Designing a minibinder against glycine cleavage system H protein

How does a small protein hold on to a surface where carboxylates lie beside exposed hydrophobic side chains? The hydrophobic groups gain from being covered, but covering a charged group strips away its water, and something must make up for the loss. This site on glycine cleavage system H protein poses that problem across a set of strands and loops.

The target sequence is: MKKYTKTHEWIDTDSGLVGITNHAQEELGDIVYVDLPEVGKEVKKGEVLLSIESVKAASDIYAPVSGKIVEVNSELDASPELVNEDAEGKGWLVKIEISNSDELNELLTEEEYKNFLESEGA

The starting binder, 66 residues long, is: QHRSERFARLSRAERRRIRRENRPELERYMDRVERRRRREGLPELTVRQYREAFGEFYDEVVAARQ

Predicted structure:
Amino acid sequence: MKKYTKTHEWIDTDSGLVGITNHAQEELGDIVYVDLPEVGKEVKKGEVLLSIESVKAASDIYAPVSGKIVEVNSELDASPELVNEDAEGKGWLVKIEISNSDELNELLTEEEYKNFLESEGA
Amino acid sequence: QHRSERFARLSRAERRRIRRENRPELERYMDRVERRRRREGLPELTVRQYREAFGEFYDEVVAARQ
């Protein structure tokens, strides 16, 4: 299942895949470049994981949990538009080997995230 | 090579720093480019053209910092 941050990242708790939400890609606009991290890098929850550049902006993407990056979506090097087209699927960014599963309890469920979006933008 | 991938060869931390420091200037530069193209009746830039322009801009920033 997916868990969400208030900074618009998702993590699939089964696979460890991480990306940005459909809401986030809509706000960014057309993605030009995804500055993917190196495999093997260790991150802490809330640390900058990577950066994305769009036509409109550059944005930092934060680690939703602590762990080690074990895979990156190298298709994004040639096809960053996958983030726009399928942010929560084929547009995934990295795979994290989660080091502290208790941190997942601090994240929003899908329903809580939808409620969060409504309270922010409604 | 003098114009190639200077920015891309930096560490990710260095690239992030340079983007943060220079993204506002890049955005102003691109706004001028876009306005000029509209005045000349040229098509809007494609995403690929934006990527190329951003890469060239950041490469020049790195070259100037030698």
């Amino acid at each position: 299942m997916k868990k969400y941050t208030k900074t618009h990242e998702w993590i699939d708790t089964d696979s460890g895949l991480v990306g940005i939400t459909n809401h986030a890609q809509e706000e960014l606009g057309d993605i030009v470049y995804v500055d993917l991290p190196e495999v093997g890098k260790e991150v802490k929850k809330g640390e900058v994981l990577l950066s994305i550049e769009s036509v409109k902006a550059a944005s930092d993407i934060y680690a939703p949990v602590s762990g080690k990056i074990v895979e990156v979506n190298s298709e994004l090097d040639a096809s960053p538009e996958l983030v726009n087209e399928d942010a929560e699927g084929k547009g995934w960014l990295v795979k994290i080997e989660i080091s502290n599963s208790d941190e997942l309890n601090e994240l929003l469920t899908e329903e809580e995230y939808k409620n969060f979006l409504e309270s922010e933008g409604a | 090579q003098h114009r190639s991938e200077r920015f891309a060869r930096l560490s990710r931390a260095e690239r992030r720093r340079i983007r943060r420091e220079n993204r506002p200037e890049l955005e102003r530069y691109m706004d001028r480019v876009e306005r000029r193209r509209r005045r000349e009746g040229l098509p809007e830039l494609t995403v690929r053209q934006y990527r190329e322009a951003f890469g060239e801009f950041y490469d020049e920033v790195v070259a100037a910092r030698q």

All structures and binding outcomes here are computational estimates, and none has been measured.

At the start, the binder's second helix makes salt bridges from Arg15 and Arg19 to target Asp35, from Arg16 to target Asp60, and from Arg23 to target Glu53. Its third helix lays Val47, Arg51 and Phe54 against target Val32 and Tyr50 against target Val55, while Tyr58 hydrogen-bonds to target Glu53. Each mutant is made from, and compared with, the best design so far, which we call the reference.

Would the binder bind better or worse after P43G? Far worse, by prediction. Binder Pro43 sits in a loop with no lasting contact with the target, yet the mutant has no reliable docked position. The contacts do not explain this, though glycine may loosen a loop that proline stiffens.

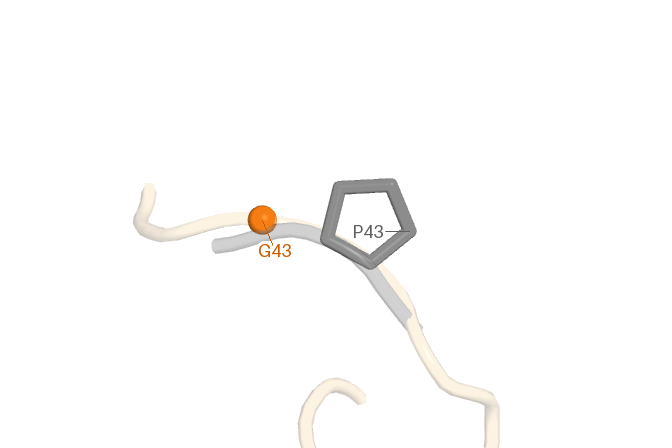
P43G is overlaid on the earlier pose, with the old side chain gray and the new one orange; target residues, blue in close-ups, are too distant to appear here. Here and below, any dashes link polar atoms that lie close in one sampled model; the text goes by what most predictions agree on, which may be fewer bonds.

What is the consequence of R20H with F54Y? Greatly reduced predicted binding. Binder Arg20 has no regular partner, Phe54 rests on target Val32, and the mutant cannot be placed with confidence. One substitution removes a charge and the other adds a hydroxyl, and this comparison cannot separate their effects.

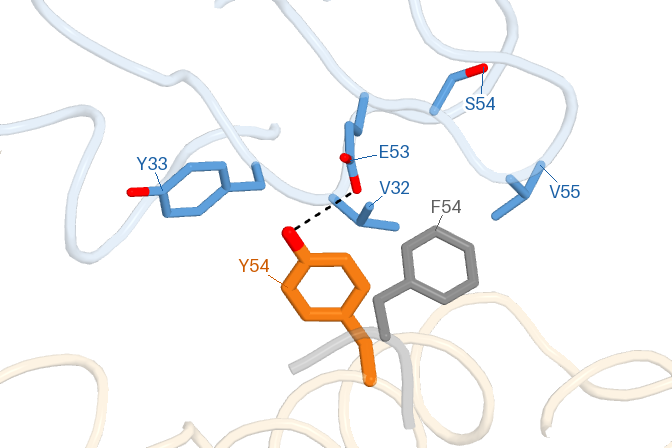
F54Y is shown with target Val32, Tyr33, Glu53, Ser54 and Val55.

Is binding enhanced by R16I, R19Y, R51H and Y58N together? No, it is predicted to be much diminished. The original residues make salt bridges to target Asp60 and Asp35 and hydrogen bonds to the target's Asp77 backbone and Glu53. No convincing complex emerges, plausibly because so many polar links are disturbed at once.

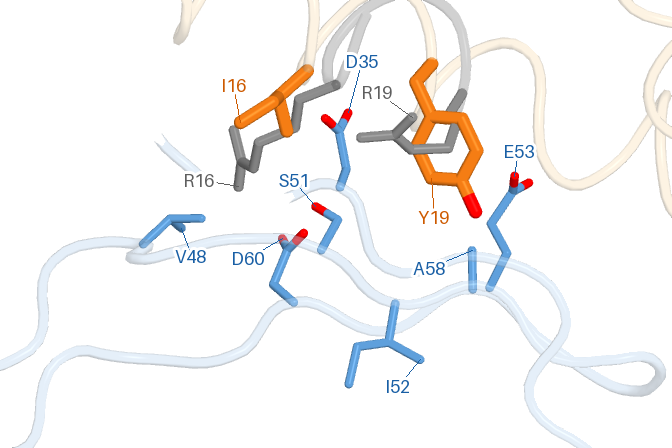
R19Y and R16I are overlaid on the earlier pose near target Asp35, Val48, Glu53 and Asp60.

Does R12P favour binding or disfavour it? It favours it, in the model. Binder Arg12, in the second helix, lies against target Asp35, Pro37 and Lys41, which puts its positive charge close to the lysine's. Pro12 keeps no steady contact, so the gain may come from relieving that repulsion. R12P is carried forward in the new reference.

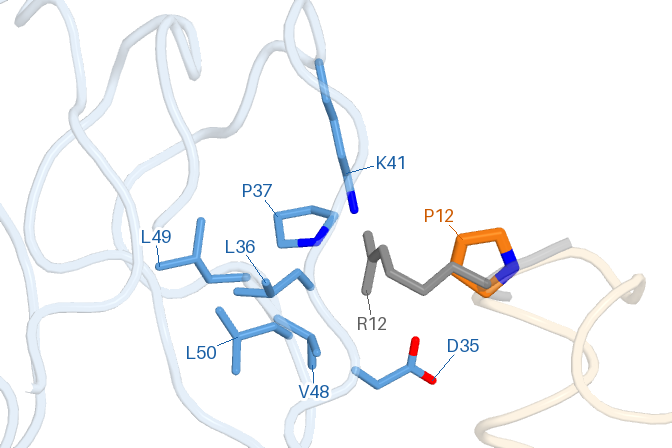
R12P is shown with target residues including Asp35, Pro37 and Lys41.

Do R15E, R23Y, Y50E and F54Y make a better binder, a worse one or an equivalent? A much worse one, as computed. In the reference, binder Arg15 pairs with target Asp35, while Arg23 pairs with target Glu53 and hydrogen-bonds to the target backbone at Ser54, Val55 and Ala57. Both aromatic residues touch target Val32. The mutant finds no dependable fit, perhaps because it loses two positive charges and brings two carboxylates to an acidic surface.

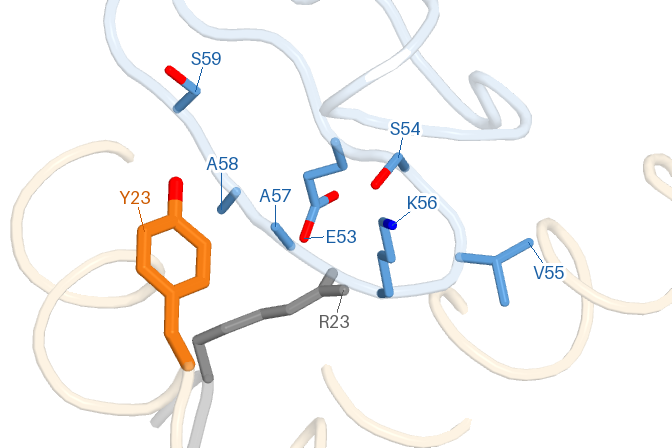
R23Y is overlaid on the earlier pose beside target residues Glu53 through Ser59.

Would binding be better or worse after R16E, E27A, E34V and F54L? Far worse is the prediction, with no clear binding mode. Binder Glu27 only grazes the target and Glu34 has no steady partner, but Arg16 pairs with target Asp60 and Phe54 covers target Val32. Charge reversal opposite Asp60 is a reasonable suspect, although the lost ring may also matter.

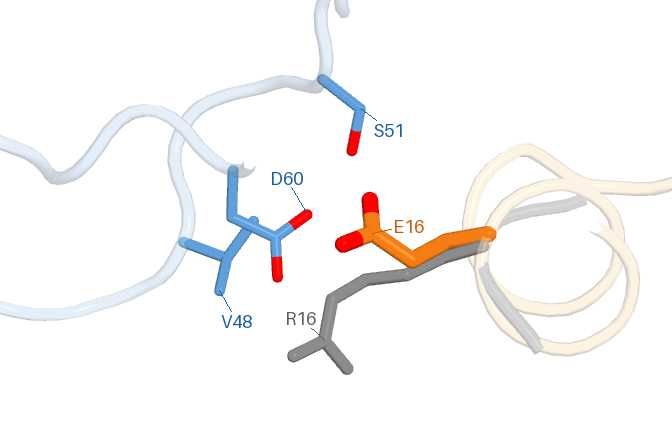
R16E is overlaid on the earlier pose with target Val48, Ser51 and Asp60.

What do R20H and F54Y do to binding now that the reference carries Pro12? They again reduce predicted binding greatly. Binder Arg20 still lacks a steady contact, Phe54 still meets target Val32, and the mutant's placement is uncertain. Proline at position 12 does not rescue this pair.

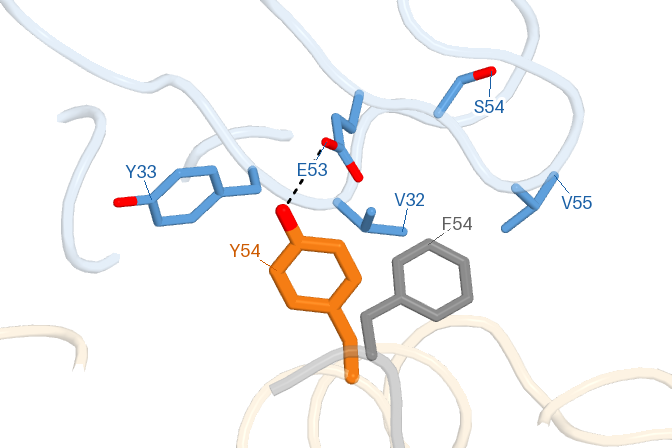
F54Y appears beside target Val32, Tyr33 and Glu53 through Val55.

Is binding enhanced by H2R, D31E, Y50L and F54L? No, it is expected to fall sharply. Binder His2 and Asp31 make no lasting contact, whereas Tyr50 and Phe54 between them cover target Val32 and Val55. No reliable complex is found. Leucine is hydrophobic too, but it may lack the reach and broad face of these rings.

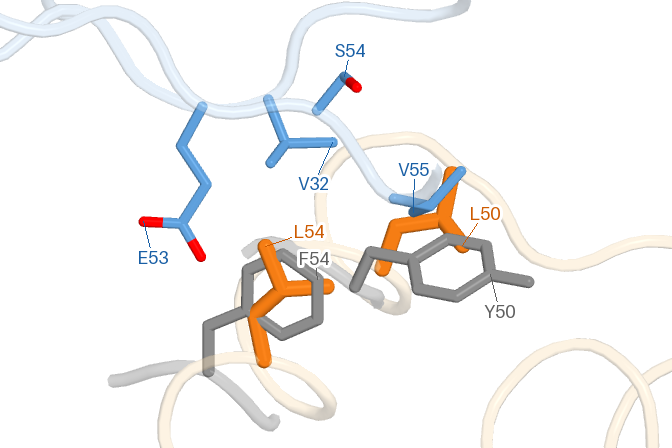
F54L and Y50L are shown with target Val32, Glu53, Ser54 and Val55.

Does the combination R15N, R23I, Y50L and R51N favour binding or disfavour it? It strongly disfavours modelled binding, leaving no settled pose. The three binder arginines reach target Asp35, Glu53 and backbone groups, and Tyr50 covers target valines. Isoleucine has no side-chain hydrogen-bond donor and asparagine is short and neutral, so they probably cannot keep the polar links.

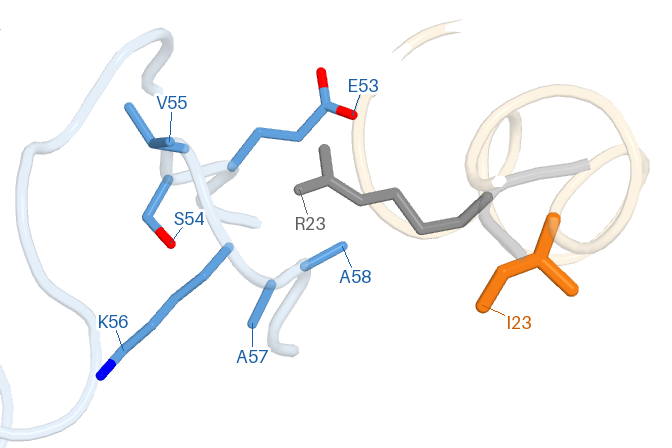
R23I is overlaid on the earlier pose beside target residues Glu53 through Ala58.

Is R20H alone better, worse or equivalent? Much worse, by prediction, and the mutant has no trustworthy placement. This substitution is therefore enough to do the damage in the present reference. Since binder Arg20 has no steady partner on the target, the contacts do not tell us why.

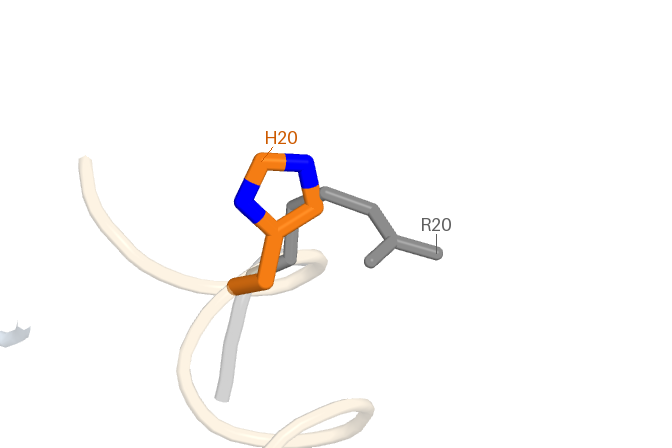
R20H is overlaid on the earlier pose, with no target residue near enough to draw.

Would the binder do better or worse with E27S, E34L, V47K and R51F? Much worse, the calculation suggests, with no well-defined complex. The two binder glutamates make little or no contact, but Val47 sits against target Asp30 and Val32, and Arg51 hydrogen-bonds to the backbone of target Asp77. Lysine may fit poorly against the target's valine, and a phenylalanine ring cannot supply that bond.

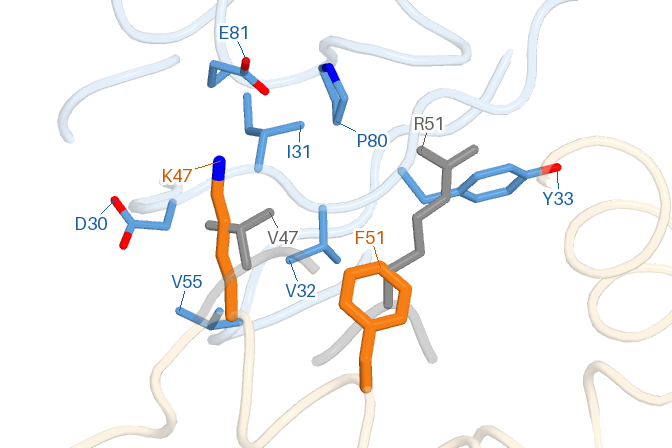
V47K and R51F are shown with target residues including Asp30, Val32 and Tyr33.

What follows for binding from R16H, V47W, Y50I and F54K? A large predicted reduction. Binder Arg16 bridges to target Asp60, and the other three positions cover target Val32 and Val55. The mutant does not dock convincingly, and a lost salt bridge, altered bulk or a charge against a hydrophobic patch could each contribute.

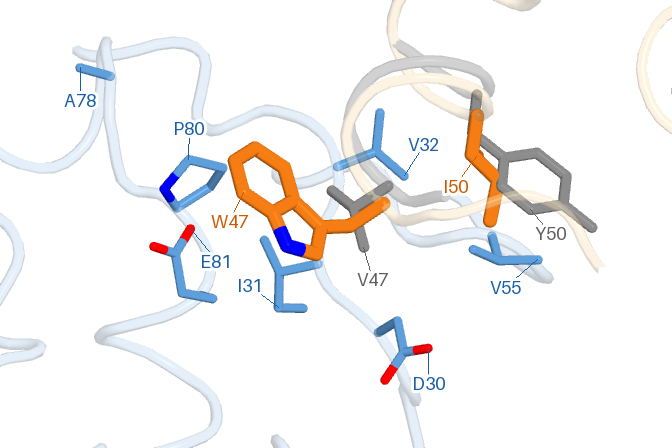
V47W and Y50I are overlaid on the earlier pose near target Asp30, Val32 and Val55.

Is binding enhanced by R3Y with R20H? No, the computed binding is greatly diminished. Neither binder arginine holds the target steadily, and the mutant's position is unresolved. Because R20H alone also causes a large loss, we learn little about tyrosine at position 3.

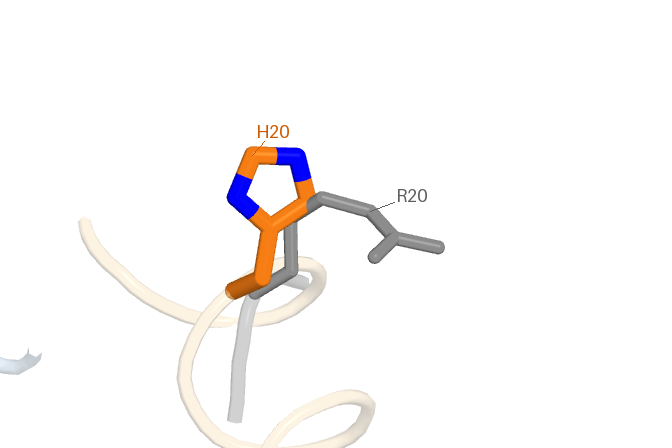
R20H is laid onto the earlier pose, without any target residue in drawing range.

Does R16L favour binding or disfavour it? It disfavours it strongly, in the prediction. Binder Leu16 still touches target Val48 and now meets Ser51, but the salt bridge to target Asp60 is gone. Elsewhere, binder Arg23 loses its hydrogen bond to the backbone of target Val55, while Pro12 and Arg15 gain packing contacts. We can infer that the extra packing does not make up for the lost polar bonds.

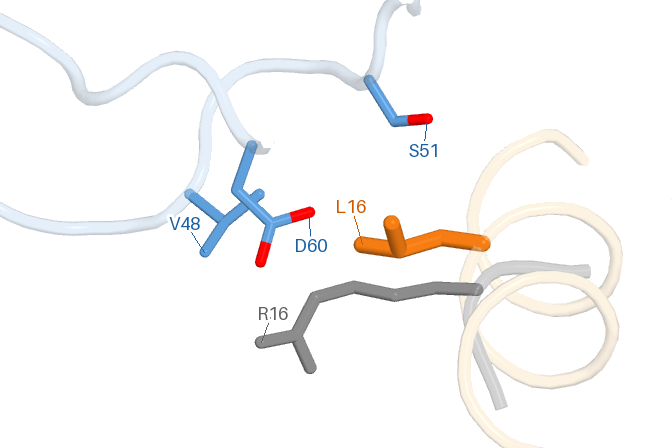
R16L is shown with target Val48, Ser51 and Asp60.

Do H2P and R3Y give a better binder, a worse one or an equivalent? A better one, as modelled. Neither original residue in this binder loop engages the target steadily. Now Pro2 brushes target Tyr33, and Tyr3 lies against target Tyr33 and Glu53, hydrogen-bonding to the latter. Binder Arg15 gains packing on target Asp35 and Arg19 a hydrogen bond to target Ser51, while Arg51 loses its bond to the backbone of target Asp77. Tyr3 offers a plausible explanation, but the two substitutions are not separated. Both join Pro12 in the reference.

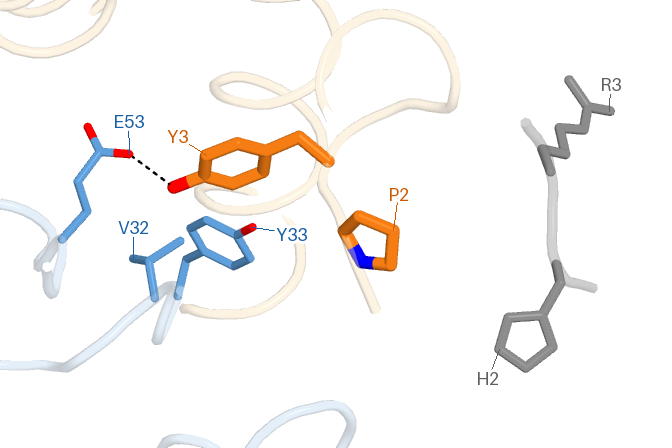
R3Y and H2P are shown with target Val32, Tyr33 and Glu53, the old binder laid onto the new pose.

Would the binder bind better or worse after F54M? Far worse, we expect from the model. Binder Phe54 now spans target Val32 and Val55, and with methionine no secure pose remains. A flexible hydrophobic chain seems a poor substitute for a flat ring here.

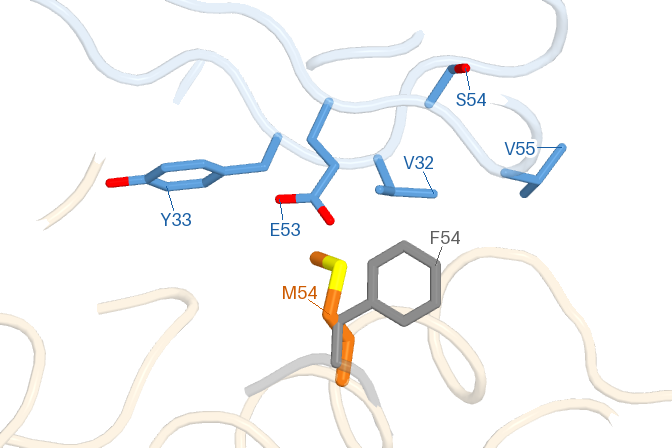
F54M is shown with target Val32, Tyr33, Glu53, Ser54 and Val55.

What is the consequence of F7M, R20H, A53Y and F54Y? Enhanced predicted binding, and all four are kept. In the binder's first helix, Met7 gives up the faint contact of Phe7 with target Tyr33, while binder position 53 has no steady contact before or after. Where Arg20 only grazes target Asp60, His20 packs against it and forms a hydrogen bond. Binder Tyr54 stays on target Val32, trades contact with target Val55 for Glu53, and hydrogen-bonds to the backbone of target Ser54. Binder Arg19 exchanges its bond to target Ser51 for a salt bridge to Glu53, Arg51 gains contact with target Tyr33, and Arg15 loses its packing on target Asp35.

Notice that R20H and F54Y fare badly as a pair in earlier references. Their value apparently depends on the rest of the binder, perhaps on Pro2 and Tyr3 or on Met7 and Tyr53, and no single substitution can take the credit.

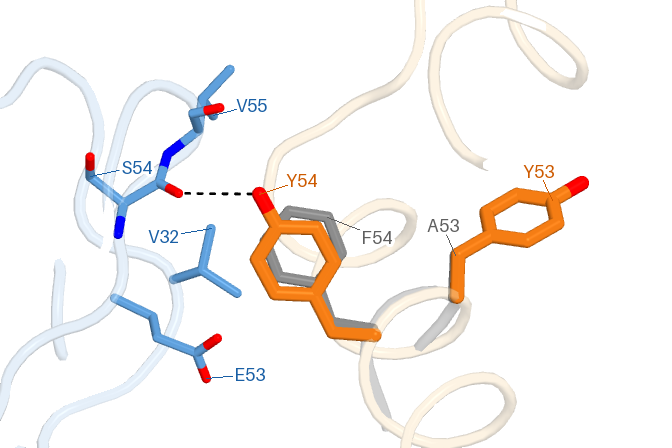
F54Y and A53Y are shown with target Val32, Glu53, Ser54 and Val55.

This last mutant is the best design overall, with a confidently modelled interface and far better predicted binding than the start. It carries H2P, R3Y, F7M, R12P, R20H, A53Y and F54Y.

Its sequence is: QPYSERMARLSPAERRRIRHENRPELERYMDRVERRRRREGLPELTVRQYREYYGEFYDEVVAARQ

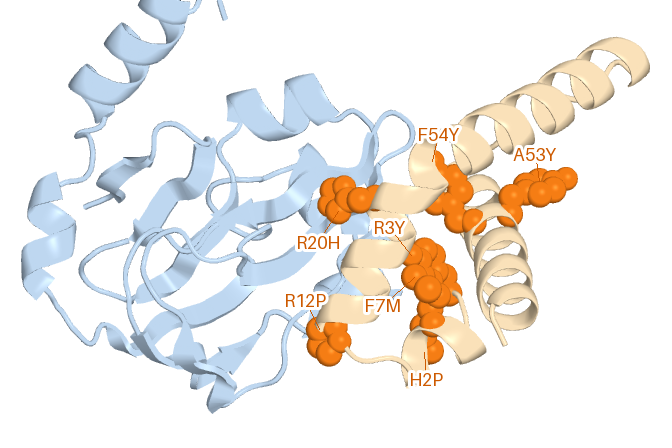
The whole final complex has the target in pale blue and the binder in pale orange, with side chains that differ from the start as orange spheres.

So what does this target want? The predictions favour long, positive side chains along the binder's second helix: Arg15 and Arg19 for target Asp35, Arg16 for target Asp60, and Arg19 and Arg23 for target Glu53. Of these, only Arg16 is tested by a single substitution. On the third helix, they favour Val47, Tyr50, Arg51 and an aromatic ring at position 54 to cover target Val32 and Val55. Rings that both pack and hydrogen-bond complete the modelled interface, with binder Tyr3 and Tyr58 bonding to target Glu53, Tyr54 to the target backbone, and His20 to target Asp60.

The predictions argue against a positive binder residue beside target Lys41, leucine at binder position 16, methionine at 54, glycine in place of Pro43, and replacing several interface arginines at once. They favour His20 and Tyr54 only in the company of the final design's other substitutions, so neither should be assumed to help elsewhere.